# Substitutions in a minibinder against cystatin

The target is cystatin from Cyprinoidei: MNTEMLKCGEWTPEEPITPEEEDICLKMKSDIEKKAGVTFKAYIPLSFRTQLVSGTNHLVKVYVGVGVCVHAMIYEALPCSGRKMTVTGVQHPKIACEPLIPFGH

The starting minibinder is: NELEELKETAKTNAKIIAMLLKMMKKKKMSKEELREYIIAILDMAYLLKESLKQISEEQVKKLEKLIKAQEKYYEEGGNEEDLDEAIRLAKELV

The predicted pose of the binder on its target:
């Protein structure tokens, strides 16, 4: 259990993708494409950051080809709210080297 | 300045290549997934190569060795030692 590294309201450091975060990225692909206004031909989740709120915000970096990434904010509601996931924002195109910086006030 | 910005960009691109290689090592992949990752690595490697030409010919040579190791890994059926070599080379870049 790695709970001492997660504080409510604080963003975790950028971490390499995990199977759990990868699954979230894959499930939300079409919603991310809709908000970005494009269909991605390549889609490789690379890294993520999380923030505990009333639920969890997931900030994810996905490689979408030709040196370009999309950064997406995904809100995951609490179990009592059905764990509904919503893409709340996207930043695309991002040059692949750009770090994950929280956005959306 | 321009040279320092180019160096930082190269360093980050090398890190992305290393991450992709490590993902390939940790995951069991279909041939289709493997191809997608190799294409991504090559995309990043060619971008990195253009940046490195302005920084260090020695680093370009290391990158070319990495590219060859990755190509060998793909052509010879995923030899773990070739993937380990590619990962080692990626850590030595910039």
């Amino acid at each position: 259990m790695n709970t001492e590294m997660l504080k409510c309201g604080e963003w975790t450091p950028e971490e390499p993708i995990t199977p759990e975060e990868e699954d979230i990225c894959l499930k939300m692909k079409s919603d991310i494409e809709k908000k970005a206004g494009v269909t991605f031909k390549a889609y490789i989740p690379l890294s993520f950051r999380t923030q505990l709120v009333s639920g969890t915000n997931h900030l994810v970096k996905v490689y979408v080809g030709v040196g370009v990434c999309v950064h997406a904010m995904i809100y995951e509601a609490l179990p009592c709210s059905g764990r509904k996931m919503t893409v709340t924002g996207v930043q695309h195109p991002k040059i692949a080297c750009e770090p994950l910086i929280p956005f959306g006030h | 300045n321009e040279l320092e910005e180019l160096k930082e960009t190269a360093k980050t691109n090398a890190k992305i290549i290393a991450m992709l290689l490590k993902m390939m090592k940790k995951k069991k992949m279909s041939k289709e997934e493997l191809r997608e990752y190799i294409i991504a690595i090559l995309d990043m490697a060619y971008l990195l190569k253009e940046s490195l030409k302005q920084i260090s010919e020695e680093q370009v040579k290391k990158l070319e060795k990495l590219i060859k190791a990755q190509e060998k890994y793909y052509e010879e059926g995923g030899n773990e030692e070739d993937l380990d070599e590619a990962i080692r080379l990626a850590k030595e870049l910039v």

Every structure and binding outcome described here comes from prediction, and none from measurement.

Design 1. The substitution N13→H, in helix 1 of the starting binder, leaves predicted binding about unchanged. The asparagine only grazes target C97, whereas the histidine ring rests against it, and binder M44 gains contact with target G67. The fuller contact brings no clear benefit, so the starting design remains the running best.

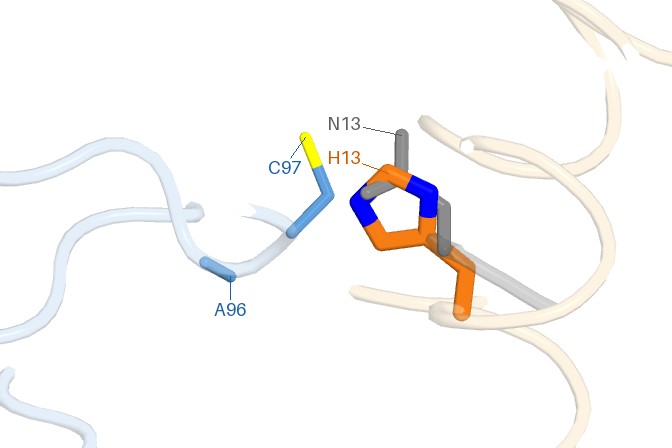
N13→H beside target A96 and C97, with the old side chain in gray, the new one in orange and target residues in blue. These views use one predicted model apiece and draw its polar contacts as dashes; some don't hold up in repeat predictions, and the text doesn't count them.

Design 2. With I41→A in helix 2, the binder ranks better. Neither isoleucine nor alanine makes a steady contact with the target here, so the contacts do not explain the gain. Alanine favors helical structure, and an indirect effect on the binder's fold is possible. This design becomes the running best, and A41 is carried forward.

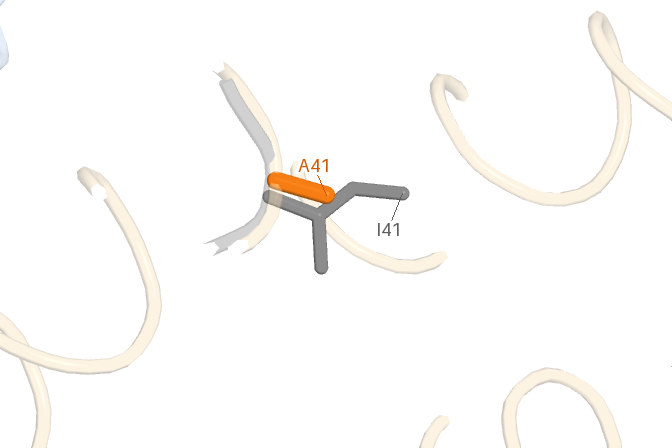
I41→A, with no target residue close enough to be drawn.

Design 3. Combining N13→S and I16→Y in helix 1 gives about the same rank as the running best. Serine, like asparagine, only brushes target C97. At binder position 16, isoleucine's contact with target A96 gives way to a tyrosine that lies against L46, S47 and K61 and hydrogen bonds to E14, S47 and K61. Binder D43 and M44 gain packing, while binder L20 loses target I44. The new hydrogen bonds may only repay the cost of taking polar groups out of water. Neither substitution is kept.

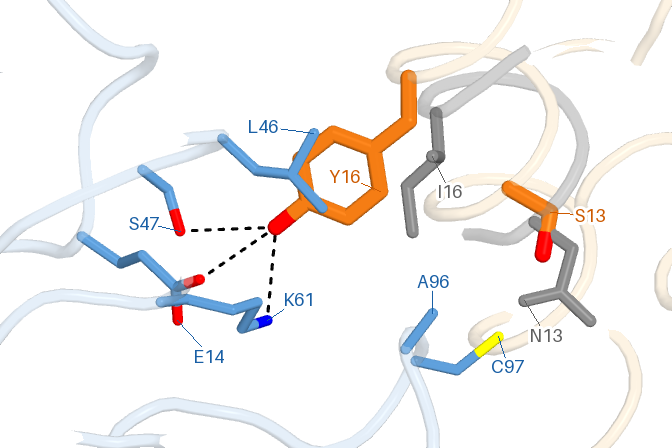
I16→Y and N13→S with target E14, L46, S47, K61, A96 and C97.

Design 4. The helix 2 pair E36→V and A40→W ranks far worse. In the running best, binder E36 hydrogen bonds to the backbone of target Y43 and touches I44, while binder A40 sits against target Y63. The variant cannot be placed reliably on the target. Tryptophan may be too large for the space alanine occupies, and valine cannot make glutamate's hydrogen bond, but their effects are not separated. Both are dropped.

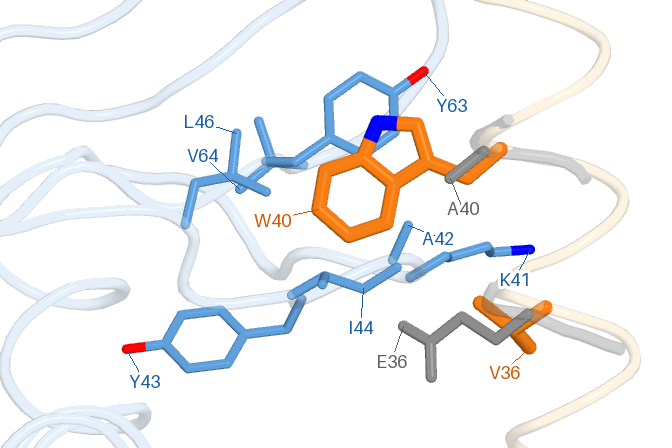
E36→V and A40→W laid onto the earlier design's pose, near target residues including Y43, I44 and Y63.

Design 5. When E36→M is made alone, predicted binding is essentially unchanged. Methionine gives up the hydrogen bond to the target Y43 backbone, keeps contact with I44 and adds A42. That bond therefore seems dispensable, at least when a flexible nonpolar side chain supplies packing instead. The running best retains E36.

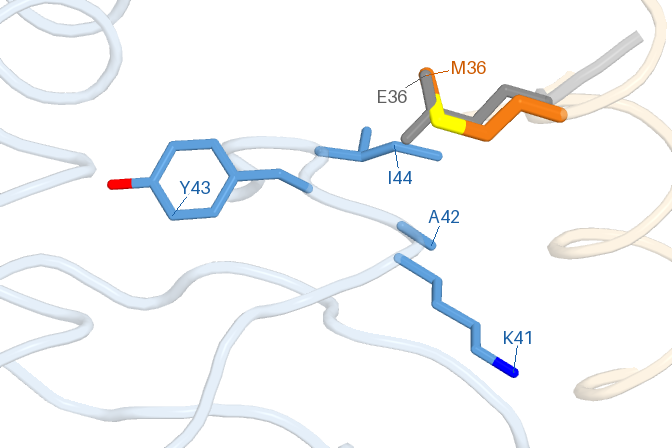
E36→M beside target K41, A42, Y43 and I44.

Design 6. Together, L20→Y and M23→R in helix 1 are expected to reduce affinity. Tyrosine keeps leucine's contacts with target I44 and L46, and arginine trades methionine's faint contacts with target I17, I44 and P45 for a salt bridge to E22. The binder also shifts: its T9 and T12 leave target C97 for P99 and E14, its I16 loses target A96, and its N13 bonds to the target C97 backbone. A new salt bridge is thus no guarantee of a better rank, and neither substitution is carried forward.

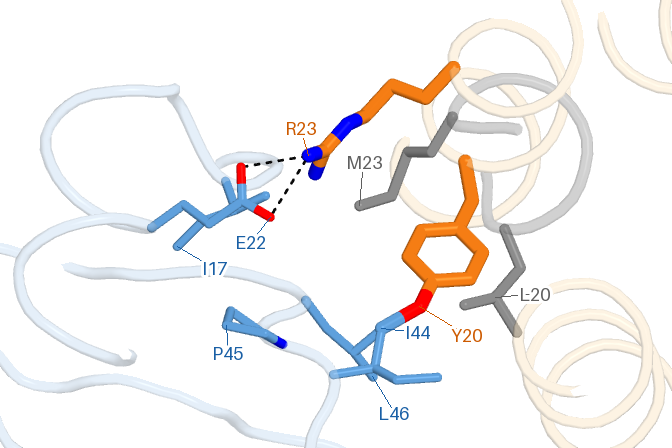
L20→Y and M23→R with target I17, E22, I44, P45 and L46.

Design 7. K27→R, in the loop after the binder's first helix, ranks level with the running best. Arginine preserves lysine's salt bridge to target E22, and binder M19 picks up target P16. Either positive side chain appears to suit this acidic partner. The running best keeps K27.

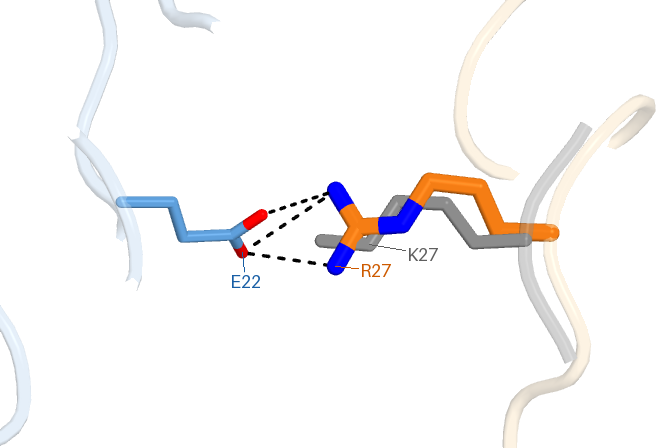
K27→R next to target E22.

Design 8. A binder carrying T12→W and M19→Q in helix 1 underperforms in silico. Its position 12 moves from target C97 to E14, E15 and P16, and its position 19 from target L46 to P16. As the pose shifts, binder T9, I16 and L20 lose target C97, A96 and I44, respectively, although new packing forms at target L46, I17 and Y63. Accommodating the large indole may cost more than it returns, but the glutamine could also contribute. The pair is set aside.

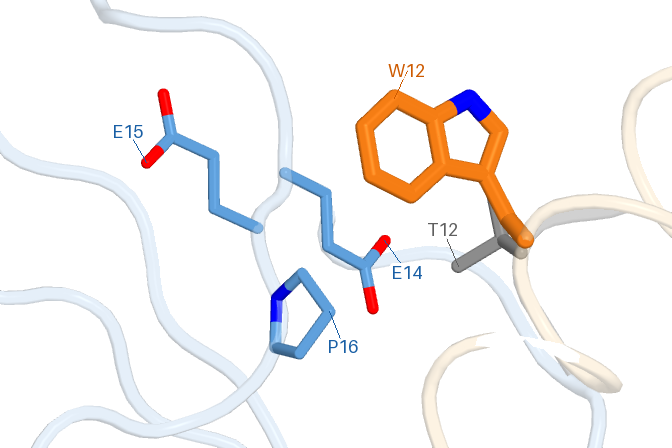
T12→W near target E14, E15 and P16, with the old binder laid onto the new pose.

Design 9. With E36→L and M44→K in helix 2, predicted binding is sharply reduced. Leucine loses the bond to the target Y43 backbone and only skims A42 and I44. Where methionine lies against target Y63 and A96, lysine bonds to the A96 backbone but brings its positive charge close to target K61, and the pose shifts. Repulsion between the lysines is a plausible cause, though it is not tested alone. The running best stands.

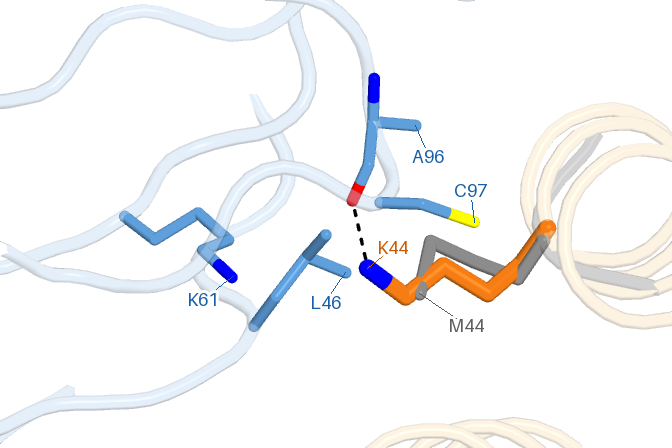
M44→K near target L46, K61, A96 and C97, with the old binder laid onto the new pose.

Design 10. The single substitution M44→T outperforms the running best in silico. The smaller threonine gives up target Y63 and A96 and makes only light contact with C97. The binder settles differently: its N13 now rests against target C97 and hydrogen bonds to that backbone, and its T12 reaches target E14. Binder T9 and T12 release target C97, and binder I16 releases A96. The gain may come from this reseating, although a similar shift in design 6 accompanies a worse rank. T44 joins A41 in the new running best.

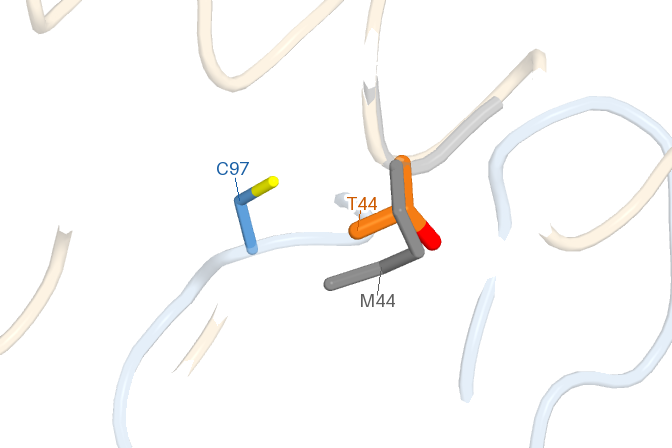
M44→T near target C97, with the old binder laid onto the new pose.

Design 11. N13→D in helix 1 is expected to reduce affinity greatly. Aspartate still touches target C97, but the backbone hydrogen bond is gone. The two side chains are close in shape, yet asparagine's amide can donate a hydrogen bond and a charged carboxylate cannot. Position 13 tolerates changes in the earlier pose, but now seems to need that donor, to be a poor place for negative charge, or both. N13 stays.

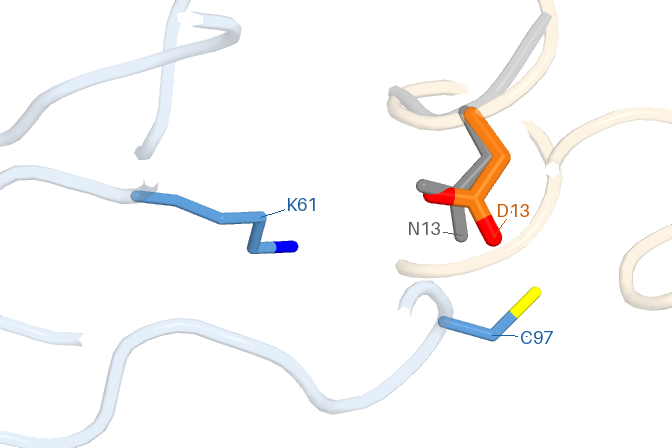
N13→D beside target K61 and C97.

Design 12. Making Y37→M and D43→Y in helix 2 gives a design that ranks worse. Methionine maintains the contact with target I44. At binder position 43, tyrosine lies along target Y63, V66 and G67 but lacks aspartate's hydrogen bonds to Y63 and the G67 backbone. Losing those bonds is a likely cost, though removing the ring at position 37 may matter too. Neither change is kept.

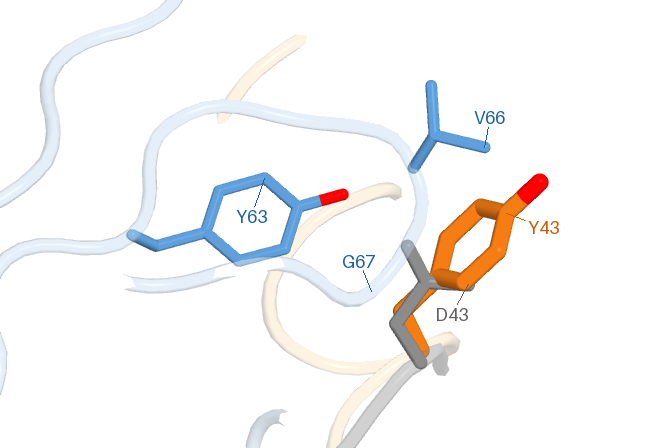
D43→Y with target Y63, V66 and G67.

Design 13. After I16→W in helix 1, predicted binding is greatly reduced. Isoleucine fits against target L46 and S47, whereas the tryptophan variant has no dependable placement. Size alone is an incomplete explanation, since tyrosine is tolerated here in design 3. The still larger indole may not fit, or the newer pose may leave less room. The running best keeps I16.

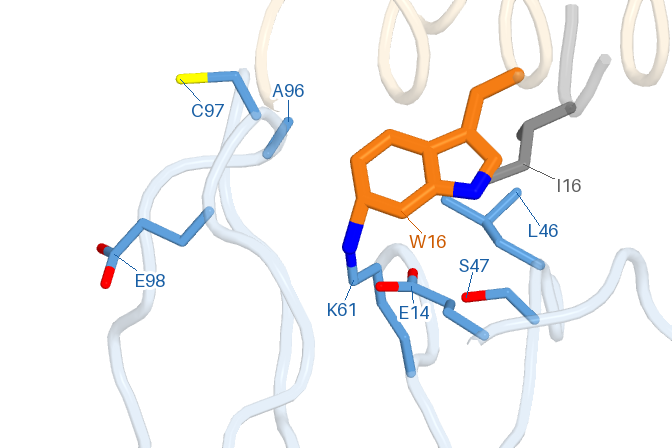
I16→W among target residues including L46, S47, K61 and C97.

Design 14. The loop substitution K27→R, now made alongside T44, leaves the rank about where it is. The salt bridge to target E22 persists, and binder L47 gains contact with target G67. Lysine and arginine look interchangeable in both poses, and the running best is unchanged.

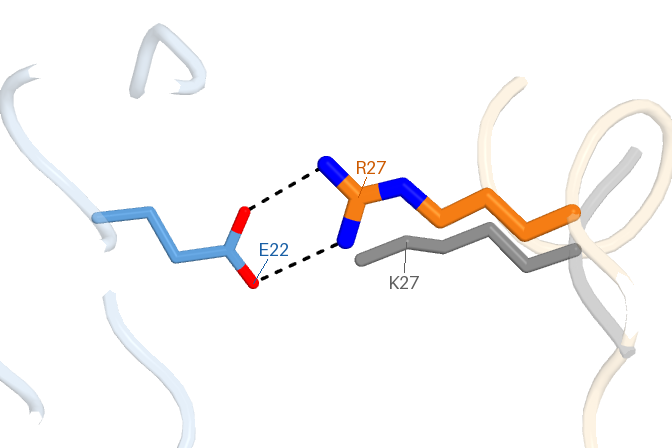
K27→R beside target E22.

Design 15. E36→Y in helix 2 underperforms by a wide margin in silico. Glutamate makes only glancing contact with target K41 and I44 in the running best, yet the variant yields no trustworthy pose. Such light contacts do little to explain the drop. Since methionine is tolerated in design 5, the rigid aromatic ring is a likelier cause than the lost charge. E36 is retained.

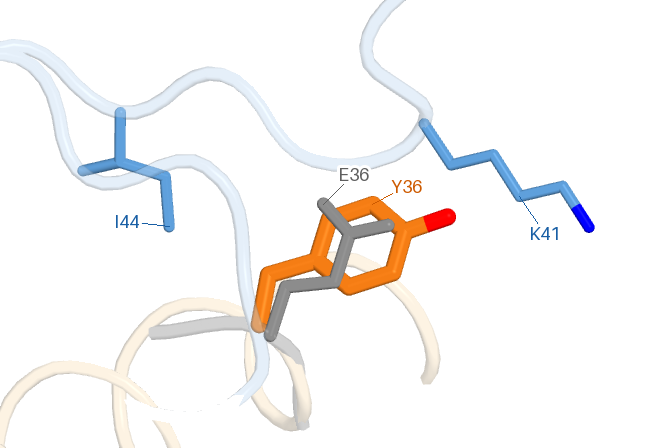
E36→Y laid onto the earlier design's pose, near target K41 and I44.

Design 16. Pairing M19→N in helix 1 with T44→M in helix 2 is expected to enhance affinity. Binder M19 lies against target P16, I17 and L46; asparagine keeps P16 and hydrogen bonds to the I17 backbone. The restored M44 now touches target L46 and C97, where threonine only grazes C97, and binder M23 gains target I17. The substitutions may be complementary, with one adding a polar anchor as the other takes over contact with L46, but neither can be credited alone. Both enter the running best.

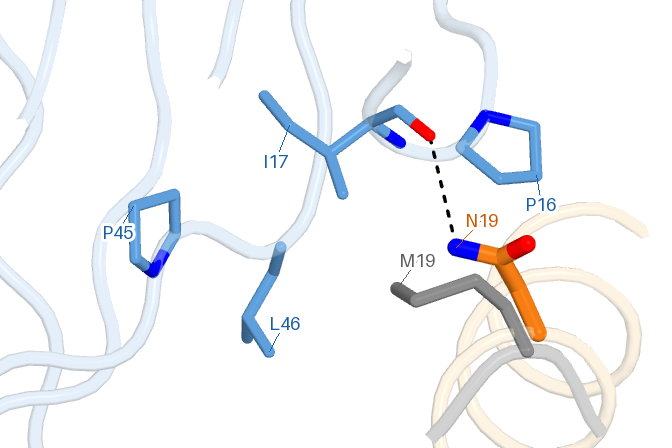
M19→N with target P16, I17, P45 and L46.

Design 17. With N13→Y in helix 1, the binder ranks worse. Tyrosine retains the packing and backbone bond at target C97 and adds hydrogen bonds to K61 and the E98 backbone. However, binder T9 loses target P99, and binder M44 loses target C97. The longer side chain may make its bonds at its neighbors' expense. The running best keeps N13.

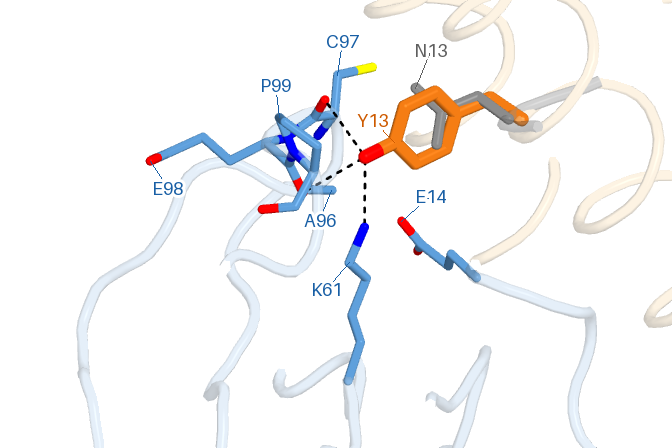
N13→Y among target E14, K61, A96, C97, E98 and P99.

Design 18. For E36→L and L47→F in helix 2, predicted binding is about the same. Leucine at binder position 36, like glutamate, scarcely reaches target I44. Phenylalanine keeps the contacts with target I95, A96 and C97 and adds G67, while binder M44 loses target L46. The gain and loss may offset each other, and neither substitution is adopted.

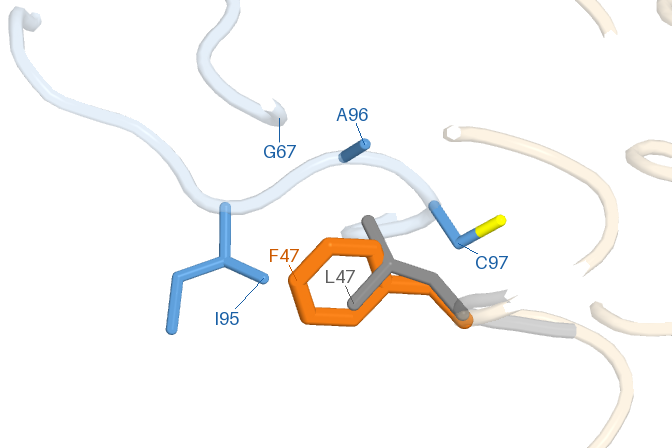
L47→F with target G67, I95, A96 and C97.

The overall best is design 16, which ranks far better than the start and has a confidently predicted interface. Because position 44 returns to methionine, it differs from the start only by M19→N and I41→A.

Its sequence is: NELEELKETAKTNAKIIANLLKMMKKKKMSKEELREYIIAALDMAYLLKESLKQISEEQVKKLEKLIKAQEKYYEEGGNEEDLDEAIRLAKELV

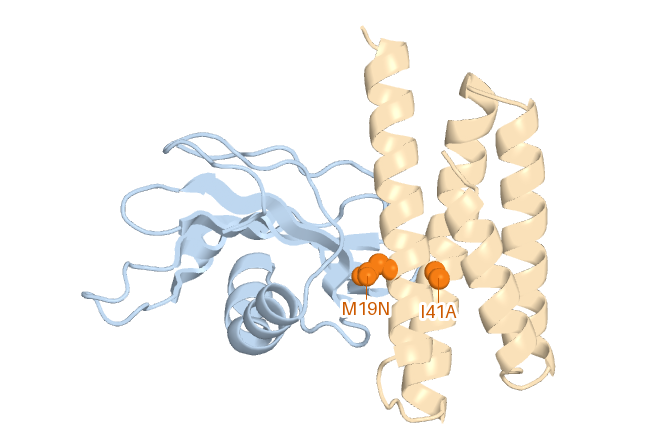
The whole final complex, with the target in pale blue, the binder in pale orange and the side chains changed by M19→N and I41→A as orange spheres.

Against this cystatin, the predictions favor a binder with largely nonpolar packing across the target's strands and nearby loops. Binder I16, L20 and M44 cover target L46, binder Y37 meets target I44, and the small binder A40 sits against target Y63. Binder M23 touches target I17, and binder L47 lies along target I95, A96 and C97. Position 44 accepts methionine or threonine, depending on context, and alanine is preferred to isoleucine at position 41 despite making no steady contact.

Around that packing, the predictions favor short polar side chains that reach the target's backbone: binder N13 to target C97, binder N19 to target I17, and binder D43 to target G67 as well as the Y63 side chain. Either lysine or arginine at binder position 27 pairs with target E22. In the final pose, they argue against aspartate or tyrosine at binder position 13, tryptophan at 16 and tyrosine at 36. Paired substitutions give less certain warnings against tryptophan at 12 or 40, tyrosine at 43, tyrosine at 20 with arginine at 23, and a positive charge at 44 near target K61.